# Mutations in a minibinder against a gamma-butyrobetaine hydroxylase-like domain

The target was the gamma-butyrobetaine hydroxylase-like N-terminal domain-containing protein from Chloroflexota.

Target sequence: MGVQDVKLDSDYITILWDDGHEGIYPSRYLRGYCCCAACVEEMTGRRIVGENDVDEYVMALDWIQIGRYALQFLWSDAHDSGIYPFEVLRNLCRCDDCYSQ

Starting minibinder: HRHHRSLREARRRFRYLKRLVELENEYAVVGHREGLSAEEIYRRIIEREGHQFPPAVLRDTRALSLRNLESNLAWLRAQQ

Computed backbone of the complex, before any changes:
């Protein structure tokens, strides 16, 4: 499973996956799921920084693909240490098909 | 002790990260053909290209660089 393209908008991130699925991620939501050591306590897995702790208008400014398994984002709050495995990104998708009530 | 990073500093750091990933991807191809480990490829990158980067960036990213190199090597092995 791989990424074909990534589009960065002010309010959300769109990922086009190799299987044709188009993943949609509200910016603040995805930022709030960062799993780096500043955002999640390593020993317990408890979330230190969540969506409600992040600037309401946060947006992704840039991205890097890490190997064949993850994306890394630069956020407008200057946060850049979060690595998002593709498996995690697929599970977090908020498109209409994935995010049914 | 950590200090807040300004957005200008974060953008500059991210440009270094992108360049480093690019080098890792390139060097992994040649290193794979030579039978090198991720650690050996990383050492080669630092020796040949390390001067382009602030020492703090290289120190902070070493673990990620090694994981990126391992990912590239695994992918290249699967193509054989």
């Amino acid at each position: 499973m791989g990424v074909q393209d990534v589009k960065l908008d002010s309010d959300y991130i769109t990922i086009l996956w190799d299987d044709g699925h188009e993943g949609i991620y509200p910016s603040r939501y995805l930022r709030g799921y960062c799993c780096c050591a500043a955002c999640v306590e390593e020993m317990t897995g408890r979330r230190i920084v969540g969506e409600n702790d992040v600037d309401e208008y946060v947006m992704a400014l840039d991205w890097i693909q890490i190997g064949r398994y993850a994306l890394q984002f630069l956020w407008s709050d200057a946060h850049d240490s979060g690595i998002y495995p593709f498996e995690v990104l697929r599970n977090l998708c908020r498109c209409d098909d994935c995010y049914s009530q | 002790h950590r200090h807040h990073r300004s957005l200008r500093e974060a953008r500059r750091r991210f440009r270094y990260l992108k360049r480093l990933v690019e080098l890792e991807n390139e060097y992994a191809v040649v290193g794979h053909r030579e039978g090198l480990s991720a650690e050996e490829i990383y050492r080669r990158i630092i020796e040949r290209e390390g001067h382009q980067f602030p020492p703090a960036v290289l120190r902070d990213t070493r673990a990620l660089s090694l994981r990126n190199l391992e990912s590239n090597l695994a992918w290249l092995r699967a193509q054989q």

All structures and binding changes described here were predicted computationally rather than measured.

## Round 1: E47A

The binder mutation E47A left predicted binding essentially unchanged. Neither glutamate nor alanine at this site in helix 2 made steady contact with the target, and the starting sequence remained the working design.

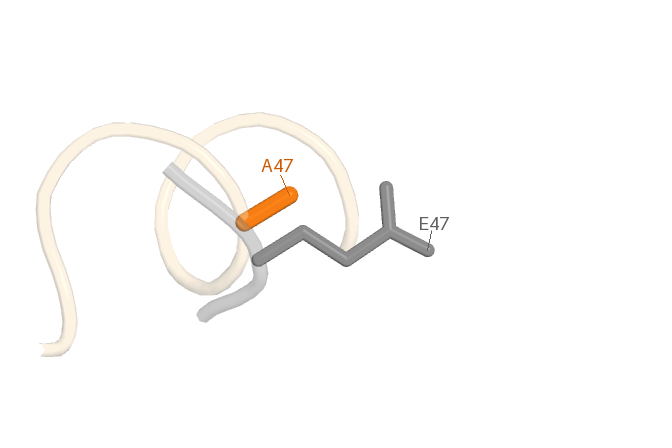
E47A, with no target residue close enough to draw; close-ups show old side chains in gray, new ones in orange and target residues in blue. Each close-up shows one of several predicted models, with close polar atoms joined by dashes; only those that persist from model to model count as bonds in the text.

## Round 2: F14D

F14D was predicted to destabilize the complex severely and was discarded. In helix 1, the phenylalanine had rested against target residues D62, W63, I64, Q72, F73, L74 and D80. With aspartate, the binder could not be placed reliably. A small, charged side chain probably suited neither the hydrophobic surface nor its acidic neighbors.

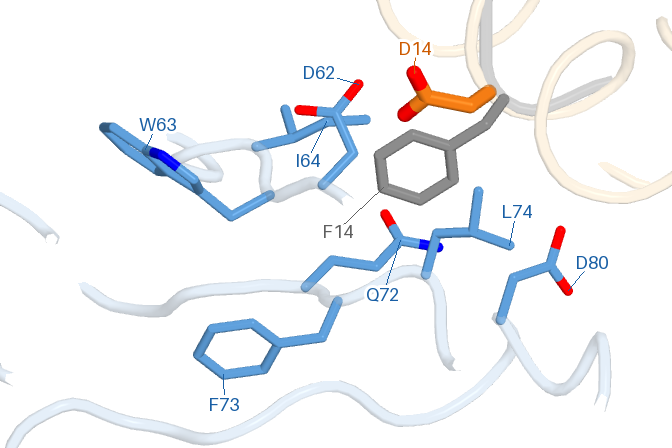
F14D laid onto the earlier design's pose, with target D62, W63, I64, Q72, F73, L74 and D80.

## Round 3: S6T and R11I

With S6T and R11I, the modelled interaction got stronger. Loop position 6 only grazed target A78 as either residue. In helix 1, R11 had lain against target L61, whereas isoleucine met target L74, a plausible hydrophobic match. Binder S71 also gained contact with target G67. The pair entered the working design, although this round could not apportion the credit.

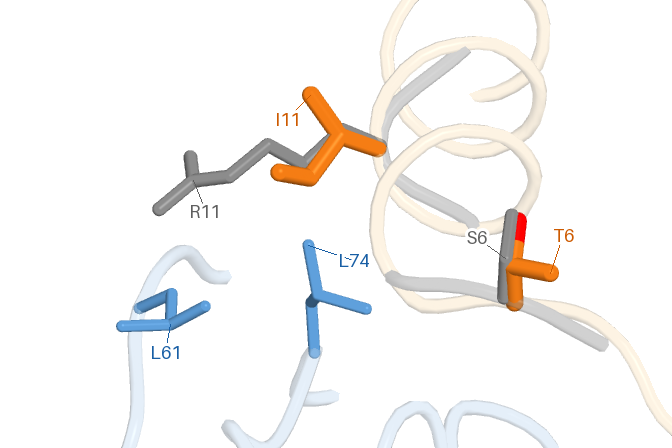
R11I and S6T, with target L61 and L74.

## Round 4: R5N and S71H

The predicted effect of R5N with S71H was strongly negative, and neither was kept. Loop residue R5 had brushed target A78 and D80, while asparagine made no lasting contact. In helix 3, S71 had touched target G67 and Y69 and hydrogen-bonded to the backbone of target R68; histidine retained only Y69. Binder K18 also lost its packing on target D62, and binder L64 on target I66. The ring may have been too bulky, but R5N could have contributed.

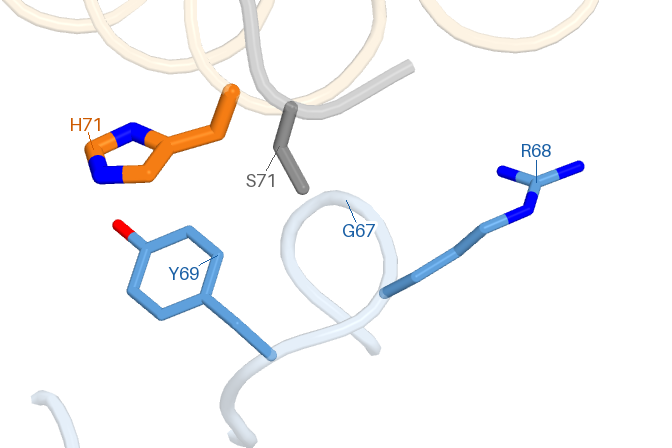
S71H, with target G67, R68 and Y69.

## Round 5: R67A

R67A scored above the working design and was carried forward. Both side chains at this helix 3 position made only glancing contact with target Y69, so the contacts did not explain the gain. Alanine's helix preference, or the removal of positive charge from a helix facing target R68, may have helped.

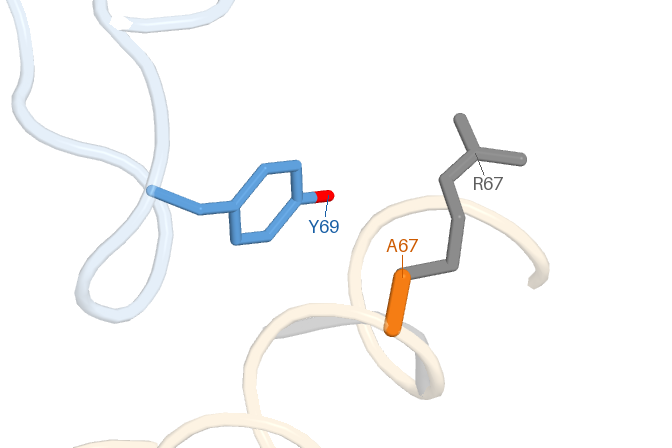
R67A, with target Y69.

## Round 6: I11R

Restoring arginine through I11R was expected to hurt binding greatly, so isoleucine stayed. In the working design, I11 now only skimmed target L74, and arginine skimmed L61 and L74. Such light contacts hardly accounted for the size of the loss, although a charged group may sit poorly beside these leucines. The reversal suggested that R11I had contributed in round 3.

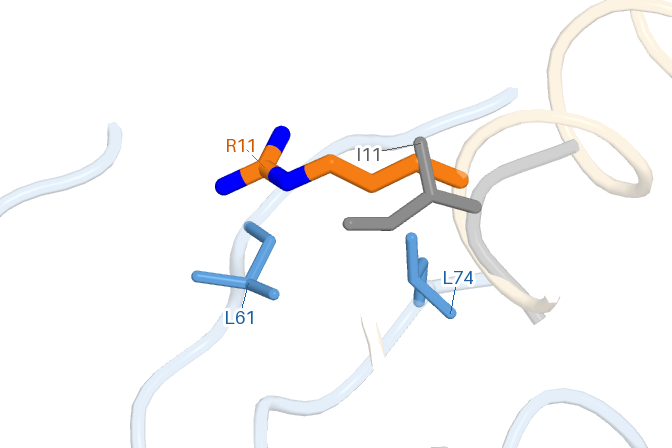
I11R, with target L61 and L74.

## Round 7: A56D and L69I

Together, A56D and L69I weakened the modelled interaction and were set aside. Neither helix 3 position engaged the target before or after, but binder S71 lost its packing against target G67. Both new residues favor helices less than those they replaced, so the effect may have been indirect.

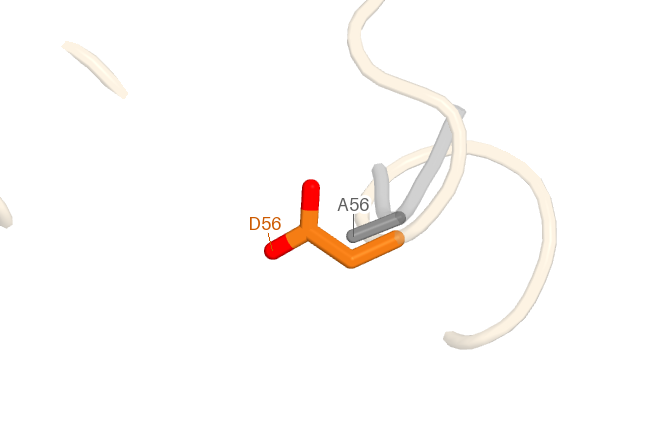
A56D, with no target residue close enough to draw.

## Round 8: R13G and I41V

R13G with I41V scored about level with the working design, which was retained. Glycine removed the salt bridge from helix 1 to target D80, while position 41 in helix 2 stayed clear of the target. A hydrogen bond appeared between binder N72 and target R68. The salt bridge therefore seemed dispensable, unless the other changes offset its loss.

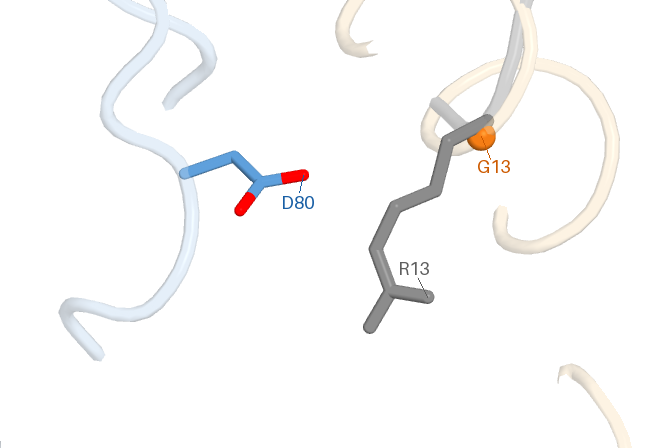
R13G, with target D80.

## Round 9: F14M and W75R

The combination of F14M and W75R was predicted to destabilize the complex markedly and was dropped. Methionine kept target D62, I64 and L74 but lost W63, Q72, F73 and D80. In helix 3, W75 had lain against target R68; arginine did too, but brought like charges together. Packing of binder L7 on target S76 and binder K18 on target D62 also disappeared. Reduced coverage and repulsion were both plausible causes.

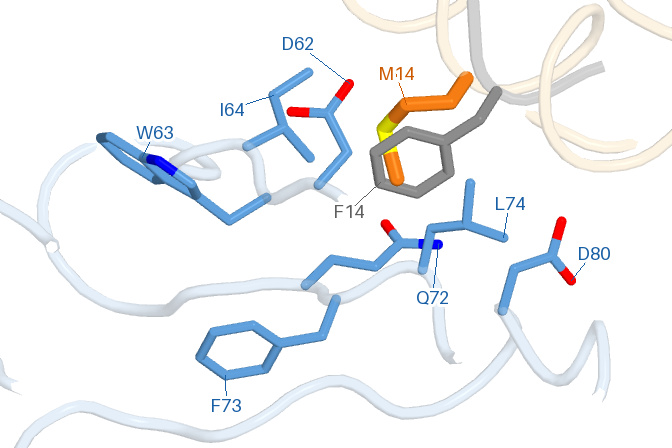
F14M, with target D62, W63, I64, Q72, F73, L74 and D80.

## Round 10: L69I

On its own, L69I scored below the working design, and leucine stayed. Neither residue had steady target contact, leaving no direct explanation. Isoleucine's branching near the backbone may have disturbed helix 3, and this mutation could have accounted for the loss in round 7.

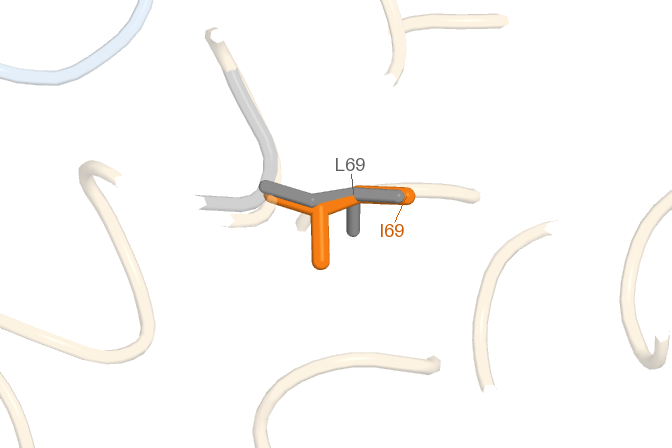
L69I, with no target residue close enough to draw.

## Round 11: N25D and I41V

N25D with I41V had a negative predicted effect and was not adopted. Position 25 in helix 1 and position 41 in helix 2 remained out of contact with the target, so the cause was unclear. The neutral pairing of I41V in round 8 pointed only tentatively to N25D.

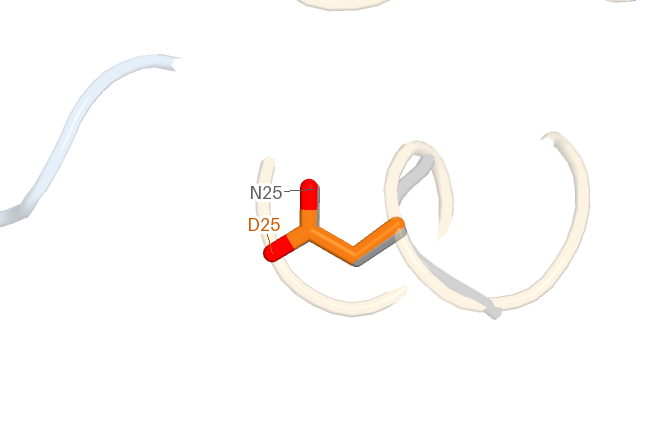
N25D, with no target residue close enough to draw.

## Round 12: L17S and K18Y

The modelled interaction got weaker with L17S and K18Y, and both helix 1 mutations were discarded. L17 had lightly touched target I64, Q72 and D80, whereas serine reached only I64. K18 had packed against target D62 and I64 and formed a salt bridge with D62; tyrosine kept only I64. Losing the charge pair was a likely cause, though not an isolated one.

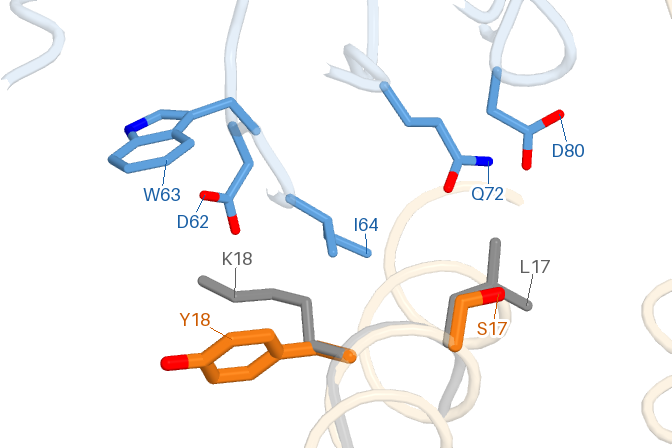
K18Y and L17S, with target D62, W63, I64, Q72 and D80.

## Round 13: F14V

F14V scored far below the working design, so phenylalanine was retained. Like methionine, valine reached target D62, I64 and L74 but not W63, Q72, F73 or D80. New packing of binder L17 on target I64 did not compensate. Hydrophobicity alone thus appeared insufficient, and the site probably needed the ring's breadth.

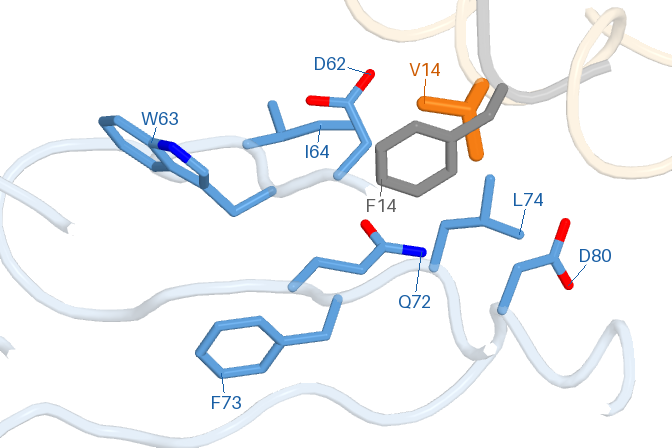
F14V, with target D62, W63, I64, Q72, F73, L74 and D80.

## Round 14: T6K and K18I

T6K and K18I together were expected to hurt binding substantially and were left out. Position 6 still only grazed target A78. Isoleucine at 18 preserved contact with target I64 but gave up both packing and the salt bridge with D62, and binder L7 lost target L61. The contacts implicated K18I, without excluding T6K.

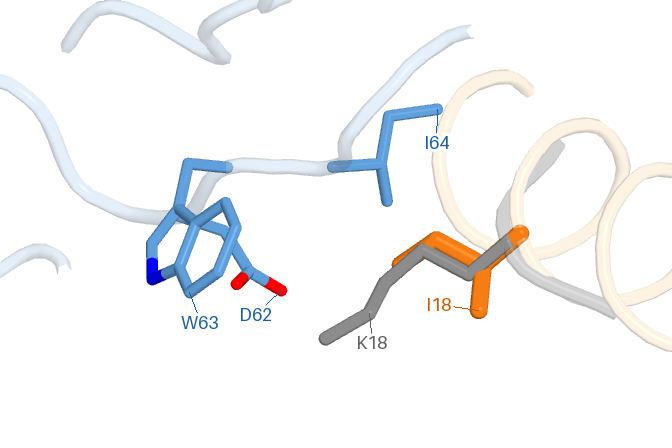
K18I, with target D62, W63 and I64.

## Round 15: R13E and K18L

A large predicted destabilization followed R13E with K18L, and the working design stood. The salt bridges to target D80 and D62 both vanished, with leucine touching only target I64. Binder R5 gained a hydrogen bond to the backbone of target A78, and binder L17 settled against I64, but these did not make up the loss. Unlike the earlier glycine, glutamate at 13 may also have been repelled by D80.

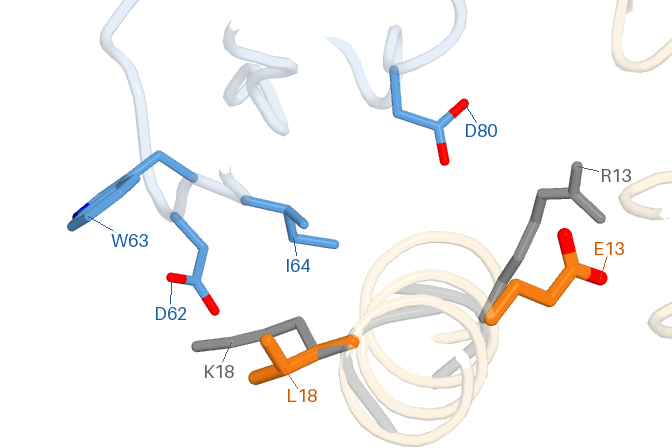
K18L and R13E, with target D62, W63, I64 and D80.

## Round 16: K18Y and L64V

For K18Y with L64V, the predicted effect was negative, and neither was adopted. Tyrosine again kept target I64 and lost D62. In helix 3, binder L64 had spanned target I66 and I83, while the shorter valine reached only I66. Either loss could have mattered.

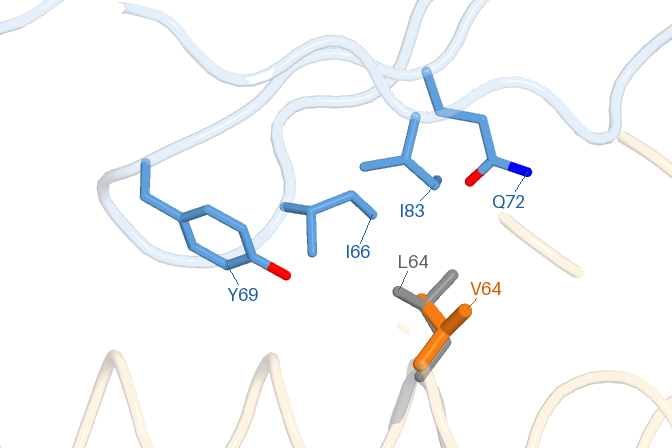
L64V, with target I66, Y69, Q72 and I83.

## The final design

The best design carried S6T, R11I and R67A. It scored far above the starting minibinder, and its interface was predicted with confidence.

Final sequence: HRHHRTLREAIRRFRYLKRLVELENEYAVVGHREGLSAEEIYRRIIEREGHQFPPAVLRDTRALSLANLESNLAWLRAQQ

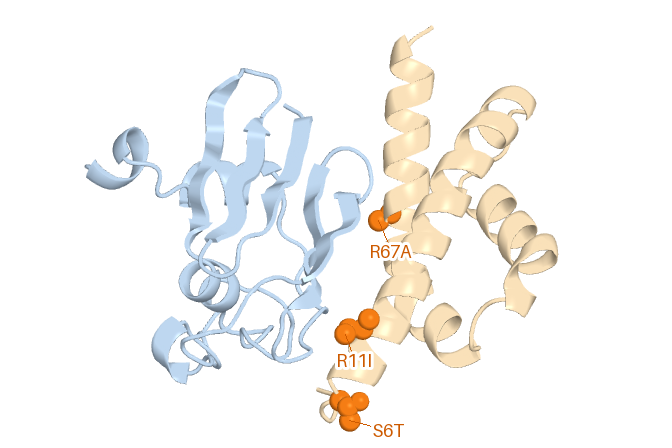
The final complex, with the target in pale blue, the binder in pale orange and side chains that differ from the start as orange spheres.

## What the target wants from a binder

The predictions favored a broad aromatic side chain at binder position 14, covering the target's strands around W63, I64, F73 and L74. Beside it, they favored lysine at 18, pairing with target D62 and packing on I64; every replacement fared worse, although always alongside another mutation. Binder L7, A10 and V21 provided further packing but were never varied.

In helix 3, the favored arrangement placed leucine at 64 across target I66 and I83, a small hydrogen-bonding serine at 71 and tryptophan at 75 against target R68, all tested only in paired mutations. Binder N68, never varied, bonded to the backbone of target G67. At the margins, isoleucine at 11 and alanine at 67 were preferred to arginine, whereas the salt bridge from binder R13 appeared less important.

The predictions argued against shrinking or charging position 14, removing the charge at 18 and, more tentatively, placing like charges near target D80 or R68. They also favored leucine over isoleucine at binder position 69, showing that a residue could matter without touching the target.